Substitutions in a minibinder against Ureaplasma parvum UU111

The binder covered an exposed strand of the uncharacterized protein UU111 from Ureaplasma parvum serovar 3, along with the helices and loops on either side. In the 69-residue starting design, strand 2 paired with that target strand, helix 2 lay across aromatic and charged side chains on one flank, and strand 1 met a loop on the other. All structures and binding outcomes were computed predictions, not measurements.

Target sequence: MNYKYSAEEKQIIYNYILREYGQVDHIIFLSNEHIRVPIEYDILVIKKQNLQILMTFGLGAFKSHNHEENTQERAEIFLELPVDWDFNKHENMWPVHFLINIVKYSYSNHLTLKWLQTFINPSYFNKSNKIAGFLDLSWYGENSLECKINNDFFVSFYQILIIDDEELFYAKTNGIRALSKFFDDGKSRIVDLNRKSFVK

Starting binder: MSKKITYETQESFAKEVKAINPLITVTIYIEDDGSWSAIVSTKVKDPELKKRIFEEAFKISERYKEENQ

This is the structural model for those sequences.
Amino acid sequence: MNYKYSAEEKQIIYNYILREYGQVDHIIFLSNEHIRVPIEYDILVIKKQNLQILMTFGLGAFKSHNHEENTQERAEIFLELPVDWDFNKHENMWPVHFLINIVKYSYSNHLTLKWLQTFINPSYFNKSNKIAGFLDLSWYGENSLECKINNDFFVSFYQILIIDDEELFYAKTNGIRALSKFFDDGKSRIVDLNRKSFVK
Amino acid sequence: MSKKITYETQESFAKEVKAINPLITVTIYIEDDGSWSAIVSTKVKDPELKKRIFEEAFKISERYKEENQ
Repeated sequence: MNYKYSAEEKQIIYNYILREYGQVDHIIFLSNEHIRVPIEYDILVIKKQNLQILMTFGLGAFKSHNHEENTQERAEIFLELPVDWDFNKHENMWPVHFLINIVKYSYSNHLTLKWLQTFINPSYFNKSNKIAGFLDLSWYGENSLECKINNDFFVSFYQILIIDDEELFYAKTNGIRALSKFFDDGKSRIVDLNRKSFVK
Repeated sequence: MSKKITYETQESFAKEVKAINPLITVTIYIEDDGSWSAIVSTKVKDPELKKRIFEEAFKISERYKEENQ
């Protein structure tokens, strides 16, 4: 059984994304061998004046259980990339692979994709100390933070913020909310593997 | 080692969007394990026509996945 948006759901959610996030510049379609979970999703590239958004489209068809609040969650996740990020260079595909790996890990381990969920993926940042990430509330969604399909079907949108090992340790000691405040300048939310650590 | 294939086509897409003059570019990366990613873009600037083009691309991808499950 594969989780996928219906045609009507795709239309509503796609129109929400266009309205709240921006025009889609590229679509990245993924082979089943790439995604390796029973969730049918693709990746949207939304180009804005000063950045690009790399977003899953279809992930919210899977409704994960939030054991902490005894609720159900549907989400899309996204990264912000520099405006000049060029997907015609294979080395620049790592953010796509990062999204795929987050989805695989979350599904396989029954994790809820929600605000402040943390994940570690050391296998693809070999040349950087950026080894983890966490989900933050989207700064988009001016008219509505969630896409409502009906009273029982809401899709949330979370931004991935990429962090290094020192920041991960800081979060374990001081709480992930304390770490998230370092990103309040906005520009630090755009992926930069060369960003200096906020903490020592 | 990854392979990169890039080509442009209007063939099947043109049947469904004859009233526009789109150039569609598809770049395919094939990884060593046989998995692939296909990046689809268009030169069309009009947002509504661009939306229609991407809607058709979603339909083609969905049909392919259904036929190759």

Each trial made substitutions in the parent sequence, the best binder up to that point.

1. Y29H replaced a strand 1 tyrosine that hydrogen-bonded to the target backbone from F87 to H90. The variant was predicted to bind less strongly than the parent sequence. Of those bonds, histidine kept only the one to F87, perhaps because of its shorter reach.

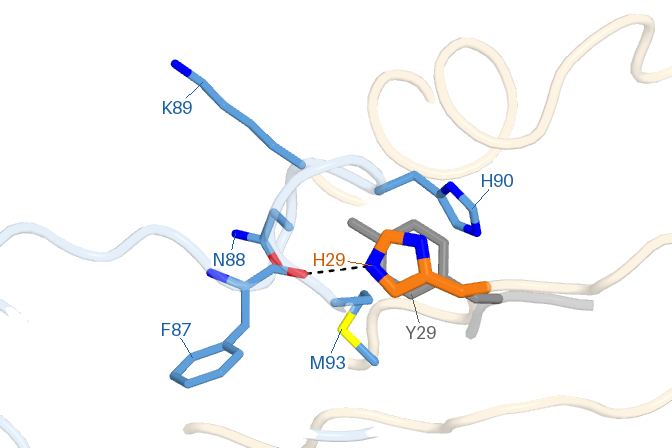
Y29H beside target F87, N88, K89, H90 and M93, with the old side chain gray, the new one orange and target residues blue. Here and below, any dashes link polar atoms that lie close in one sampled model; a bond that most other predictions lack is treated as absent in the text.

2. Y29R+K50R+F58M changed the same tyrosine and two helix 2 residues: K50, paired with target D25, and F58, seated against target Y14, I27, F29, D42 and F57. The modelled binder held the target less firmly. R29 made fewer loop bonds, R50 traded its salt bridge for backbone bonds, and M58 lost target D42; any of these could have contributed.

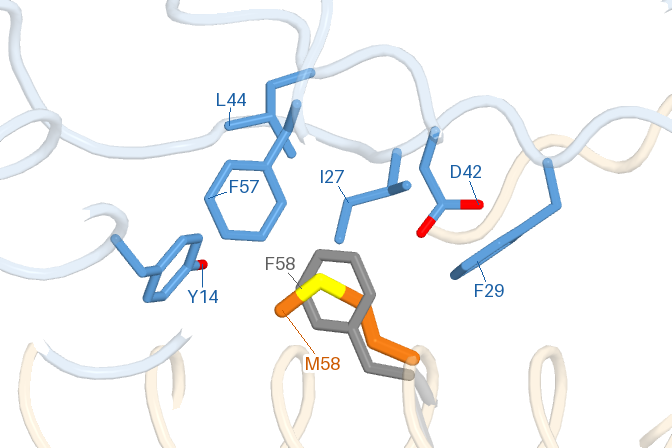
F58M among target Y14, I27, F29, D42, L44 and F57.

3. S37A+A38G+P47E altered A38 in strand 2, backbone-paired with target F29, and two residues that only grazed the target. Predicted association was strongly disfavored relative to the parent sequence. Contacts at these positions were unchanged and did not explain the drop, though flexible glycine may have destabilized the strand.

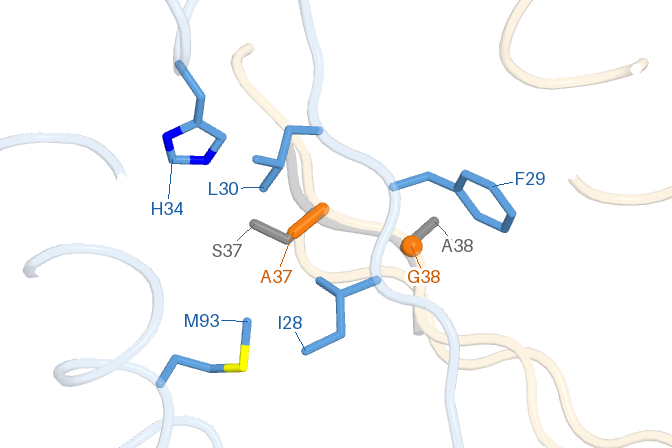
S37A+A38G near target I28, F29, L30, H34 and M93.

4. W36L+S37T+A38Y rewrote a stretch of strand 2 where W36 lay against target F29, L30 and S31 and hydrogen-bonded through its backbone to S31. Computed affinity decreased sharply. Y38 packed against target F29, but L36 lost the S31 bonds, suggesting that this end of the strand pairing had loosened.

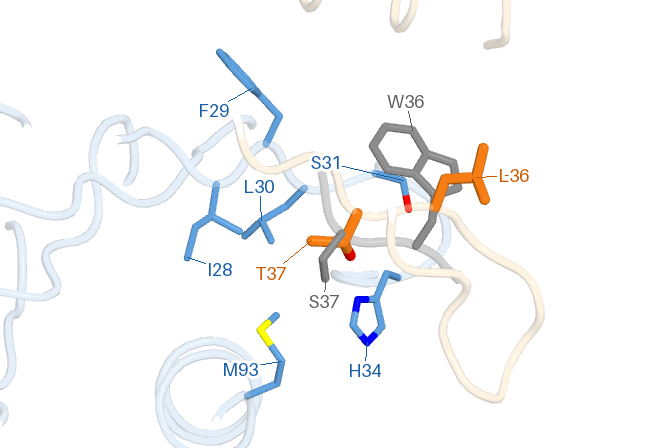
W36L+S37T near target F29, L30, S31 and H34.

5. S35R lengthened a strand 2 residue resting on target E33 and H34. The variant seemed, in the prediction, to bind about as strongly as the parent sequence, and was not kept. Arginine touched the same residues without forming a salt bridge.

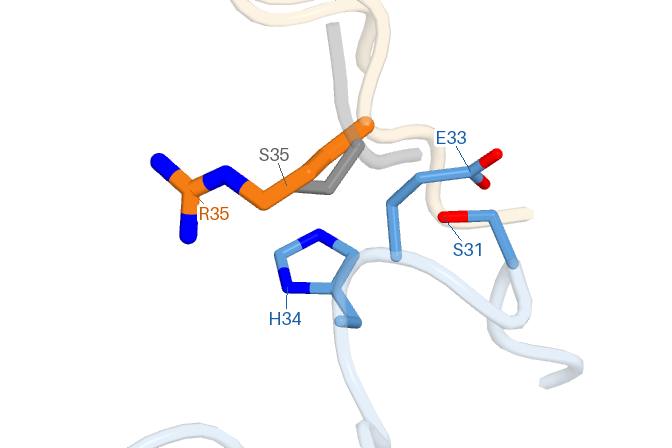
S35R beside target S31, E33 and H34.

6. S61N replaced a helix 2 serine that touched target F29. The binder was predicted to hold the target more firmly and became the parent sequence. Asparagine kept that contact and hydrogen-bonded to target D42, probably because its longer amide side chain reached the carboxylate more readily.

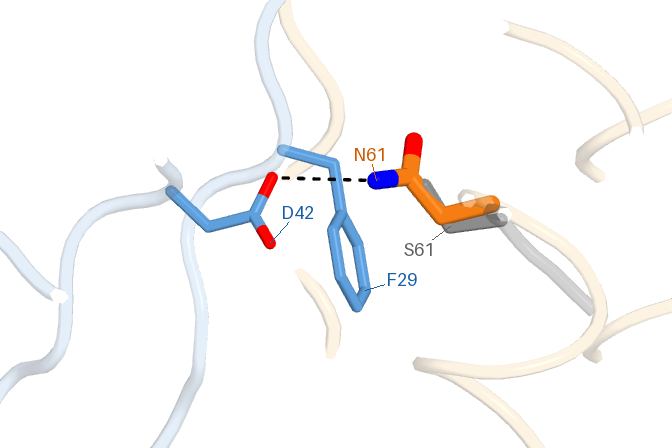
S61N beside target F29 and D42.

7. I39Y+K50M+E55Y changed I39 in strand 2, which contacted target H26, I28 and F87, and two helix 2 residues: K50, against target D25, and E55, without a steady partner. Computed association was heavily disfavored. No reliable binding arrangement emerged, so contacts could not identify the cause.

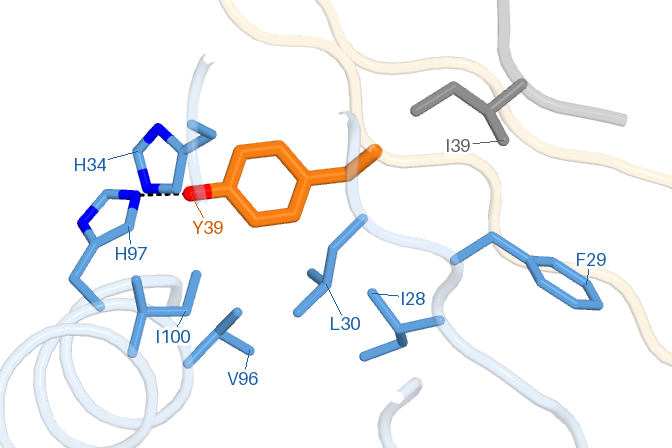
I39Y near target I28, F29, L30 and H97, with the old binder overlaid on the new pose.

8. I39Y+K51H+F54L combined the same tyrosine with helix 2 substitutions. K51 had touched target Y14 and bonded to N15, while F54 covered target V24, D25 and I27. Predicted affinity fell steeply. Y39 retained the isoleucine's partners, H51 lost the N15 bond, and L54 lost D25. Both trials with I39Y fared badly, hinting at excess bulk, but neither isolated it.

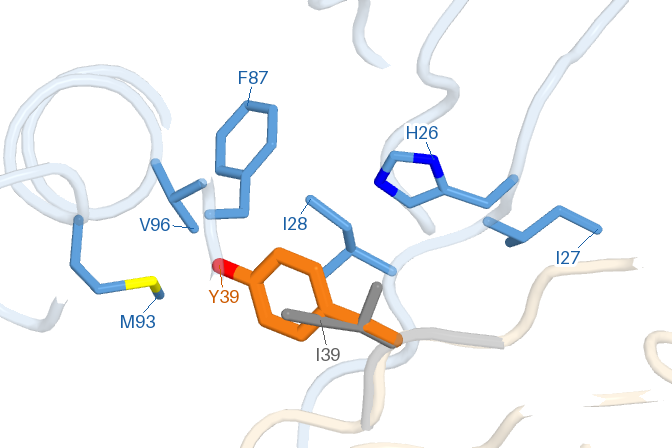
I39Y among target H26, I28, F87 and M93.

9. S35A+F54Y+K65R changed S35, hydrogen-bonded to target H34, the F54 ring over target V24 and I27, and K65 in helix 2, salt-bridged to target D42. The variant was predicted to bind slightly more strongly and became the parent sequence. A35 lost its hydrogen bond, but Y54 bonded to the target D25 backbone. R65 kept the bridge and added target E40 and the L30 backbone. Either larger side chain might have supplied the gain.

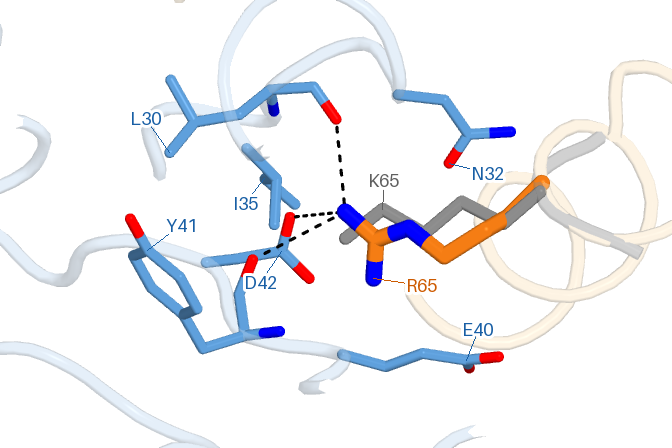
K65R among target L30, N32, E40, Y41 and D42.

10. M1R+E11D+I39V altered two residues with no steady target contact and trimmed I39, then against target H26, I28, F87 and M93. The modelled binder held on about as firmly, and the parent sequence stayed. Valine lost F87 but apparently preserved enough nonpolar packing.

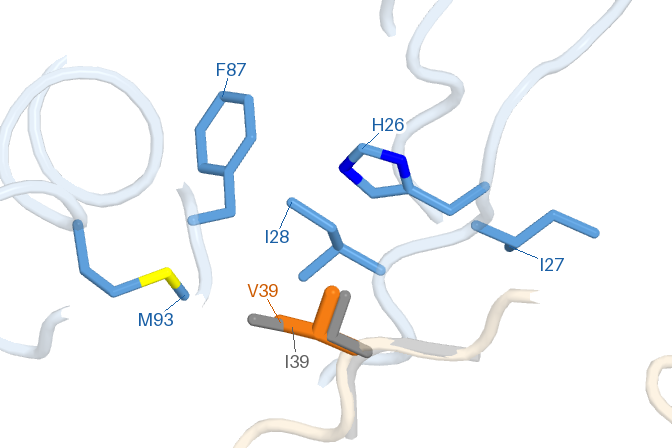
I39V among target H26, I28, F87 and M93.

11. Y29H+S41G+Q69R changed the loop-binding tyrosine, S41 in strand 2 against target H26, and the terminal Q69, which brushed target E40. Predicted association was slightly favored, and all three were carried forward. H29 again made fewer backbone bonds and G41 scarcely reached the target, while R69 formed a salt bridge with E40. Since Y29H alone had hurt, the bridge plausibly compensated, though it was not tested separately.

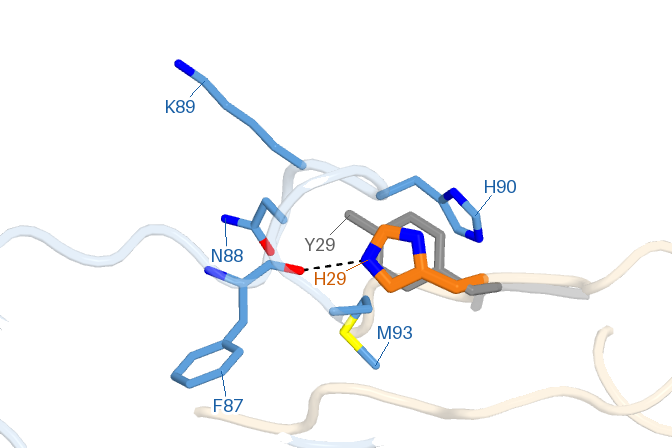
Y29H beside target F87, N88, K89, H90 and M93.

12. H29F replaced the histidine bonded to the target F87 backbone. Computed affinity was maintained, and the parent sequence was retained. Phenylalanine lost the bond but still lay against target N88, K89, H90 and M93, suggesting that histidine contributed mainly ring packing.

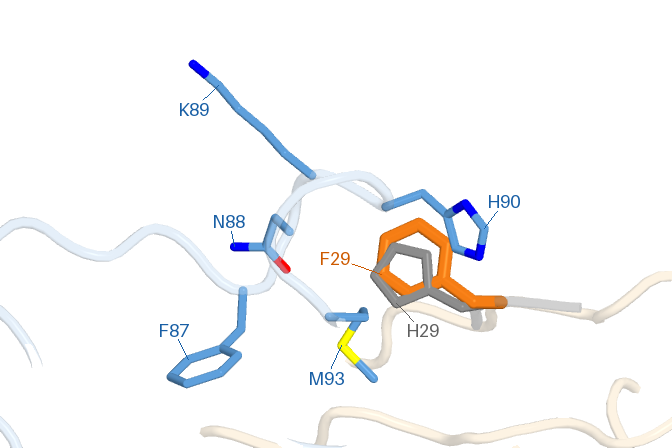
H29F beside target F87, N88, K89, H90 and M93.

13. Y54V+F58V+R65Q shortened three helix 2 side chains that together spanned target V24, I27, F29 and D42. The variant was expected to bind far less strongly than the parent sequence. The binder sat differently, with none of the new residues in steady contact, so the old ones had probably anchored the helix as a group.

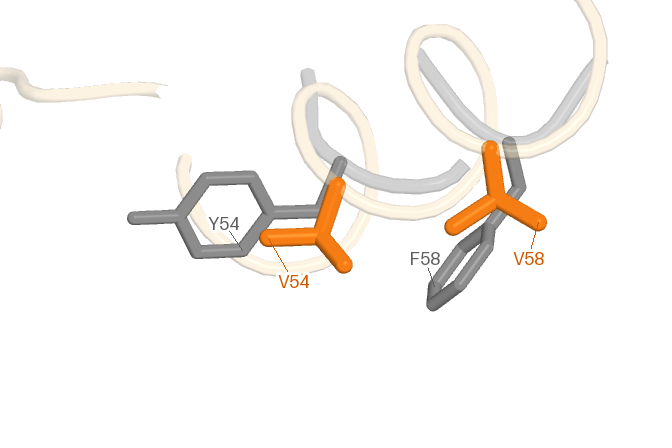
Y54V+F58V, with the old binder overlaid on the new pose.

14. I39M+P47Y+Y54N changed I39 over target I28, P47 in helix 2 near target Q23, and Y54, bonded to the target D25 backbone. The modelled binder held the target slightly less firmly. M39 lost target M93, and N54 exchanged target V24 and D25 for a bond to Y14. New packing of Y47 against target L18 and Q23 may have softened those losses.

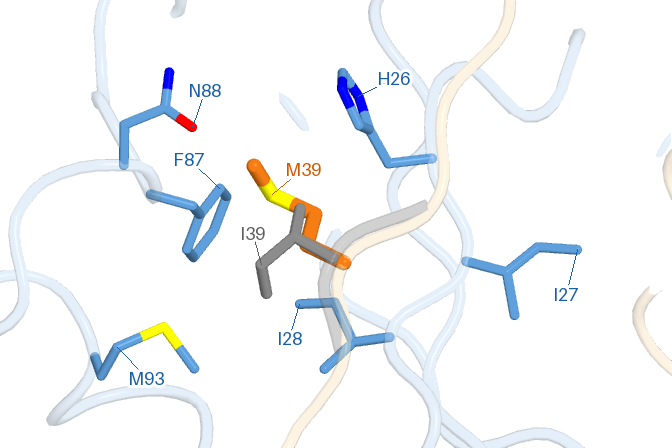
I39M among target H26, I28, F87 and M93.

15. T27L+G41H+F58N replaced T27 in strand 1, bonded to target N88, G41 near target H26, and F58 on the target's aromatic patch. Predicted association was strongly disfavored, and the binder could not be placed with confidence. A polar asparagine would likely suit that patch poorly, but the other substitutions may also have mattered.

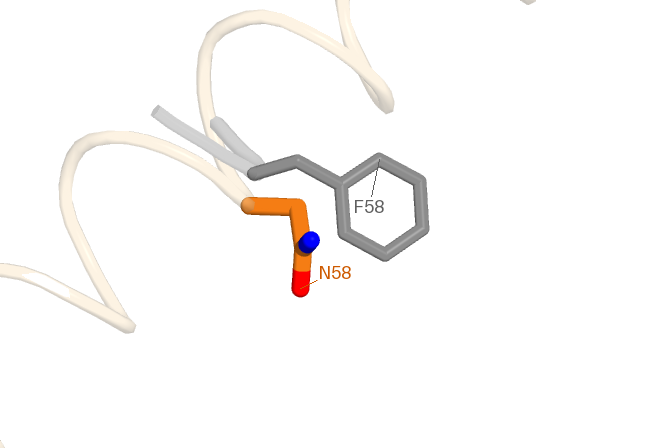
F58N, with the old binder overlaid on the new pose.

16. W36S+V40S+G41S put serines along strand 2, where W36 and V40 were backbone-paired with target S31 and I27. Computed affinity decreased greatly. Both pairings vanished, although S41 bonded to the target backbone at V24 and D25. Small polar side chains probably could not hold the strand in position.

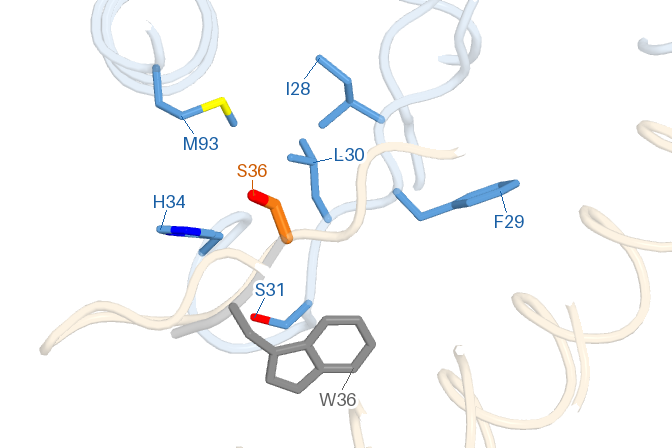
W36S near target F29, L30, S31 and H34.

The best design came from trial 11. It carried Y29H+S35A+S41G+F54Y+S61N+K65R+Q69R and was predicted to bind far more strongly than the starting binder.

Final binder: MSKKITYETQESFAKEVKAINPLITVTIHIEDDGAWSAIVGTKVKDPELKKRIYEEAFKINERYREENR

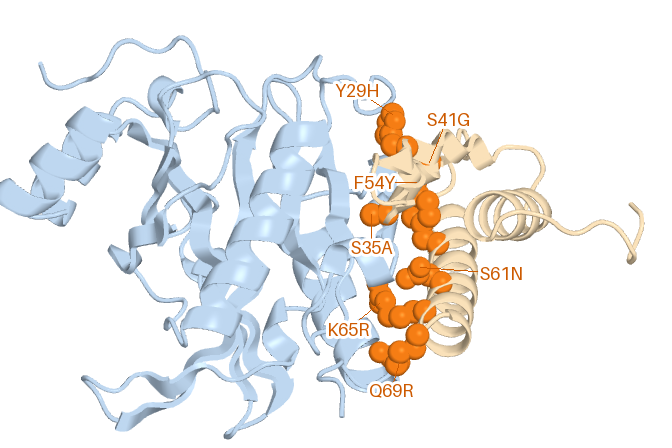
The final complex, with the target pale blue, the binder pale orange and side chains that differ from the start as orange spheres.

The predictions favored a binder strand paired with target I27, F29 and S31 through V40, A38 and W36, with a moderate nonpolar side chain, isoleucine or valine, at 39. On helix 2 they favored aromatic rings at 54 and 58 over the patch around target I27 and F29, followed by partners for acidic target D42 and E40: asparagine at 61 and arginines at 65 and 69. Only N61 showed its benefit in isolation. Binder position 29 suited a ring against the target loop, with tyrosine ahead of histidine when compared directly, while position 35 was tolerant. The predictions disfavored combinations that shrank W36 or F58, put glycine at 38 or tyrosine at 39, or lined the pairing strand with serines.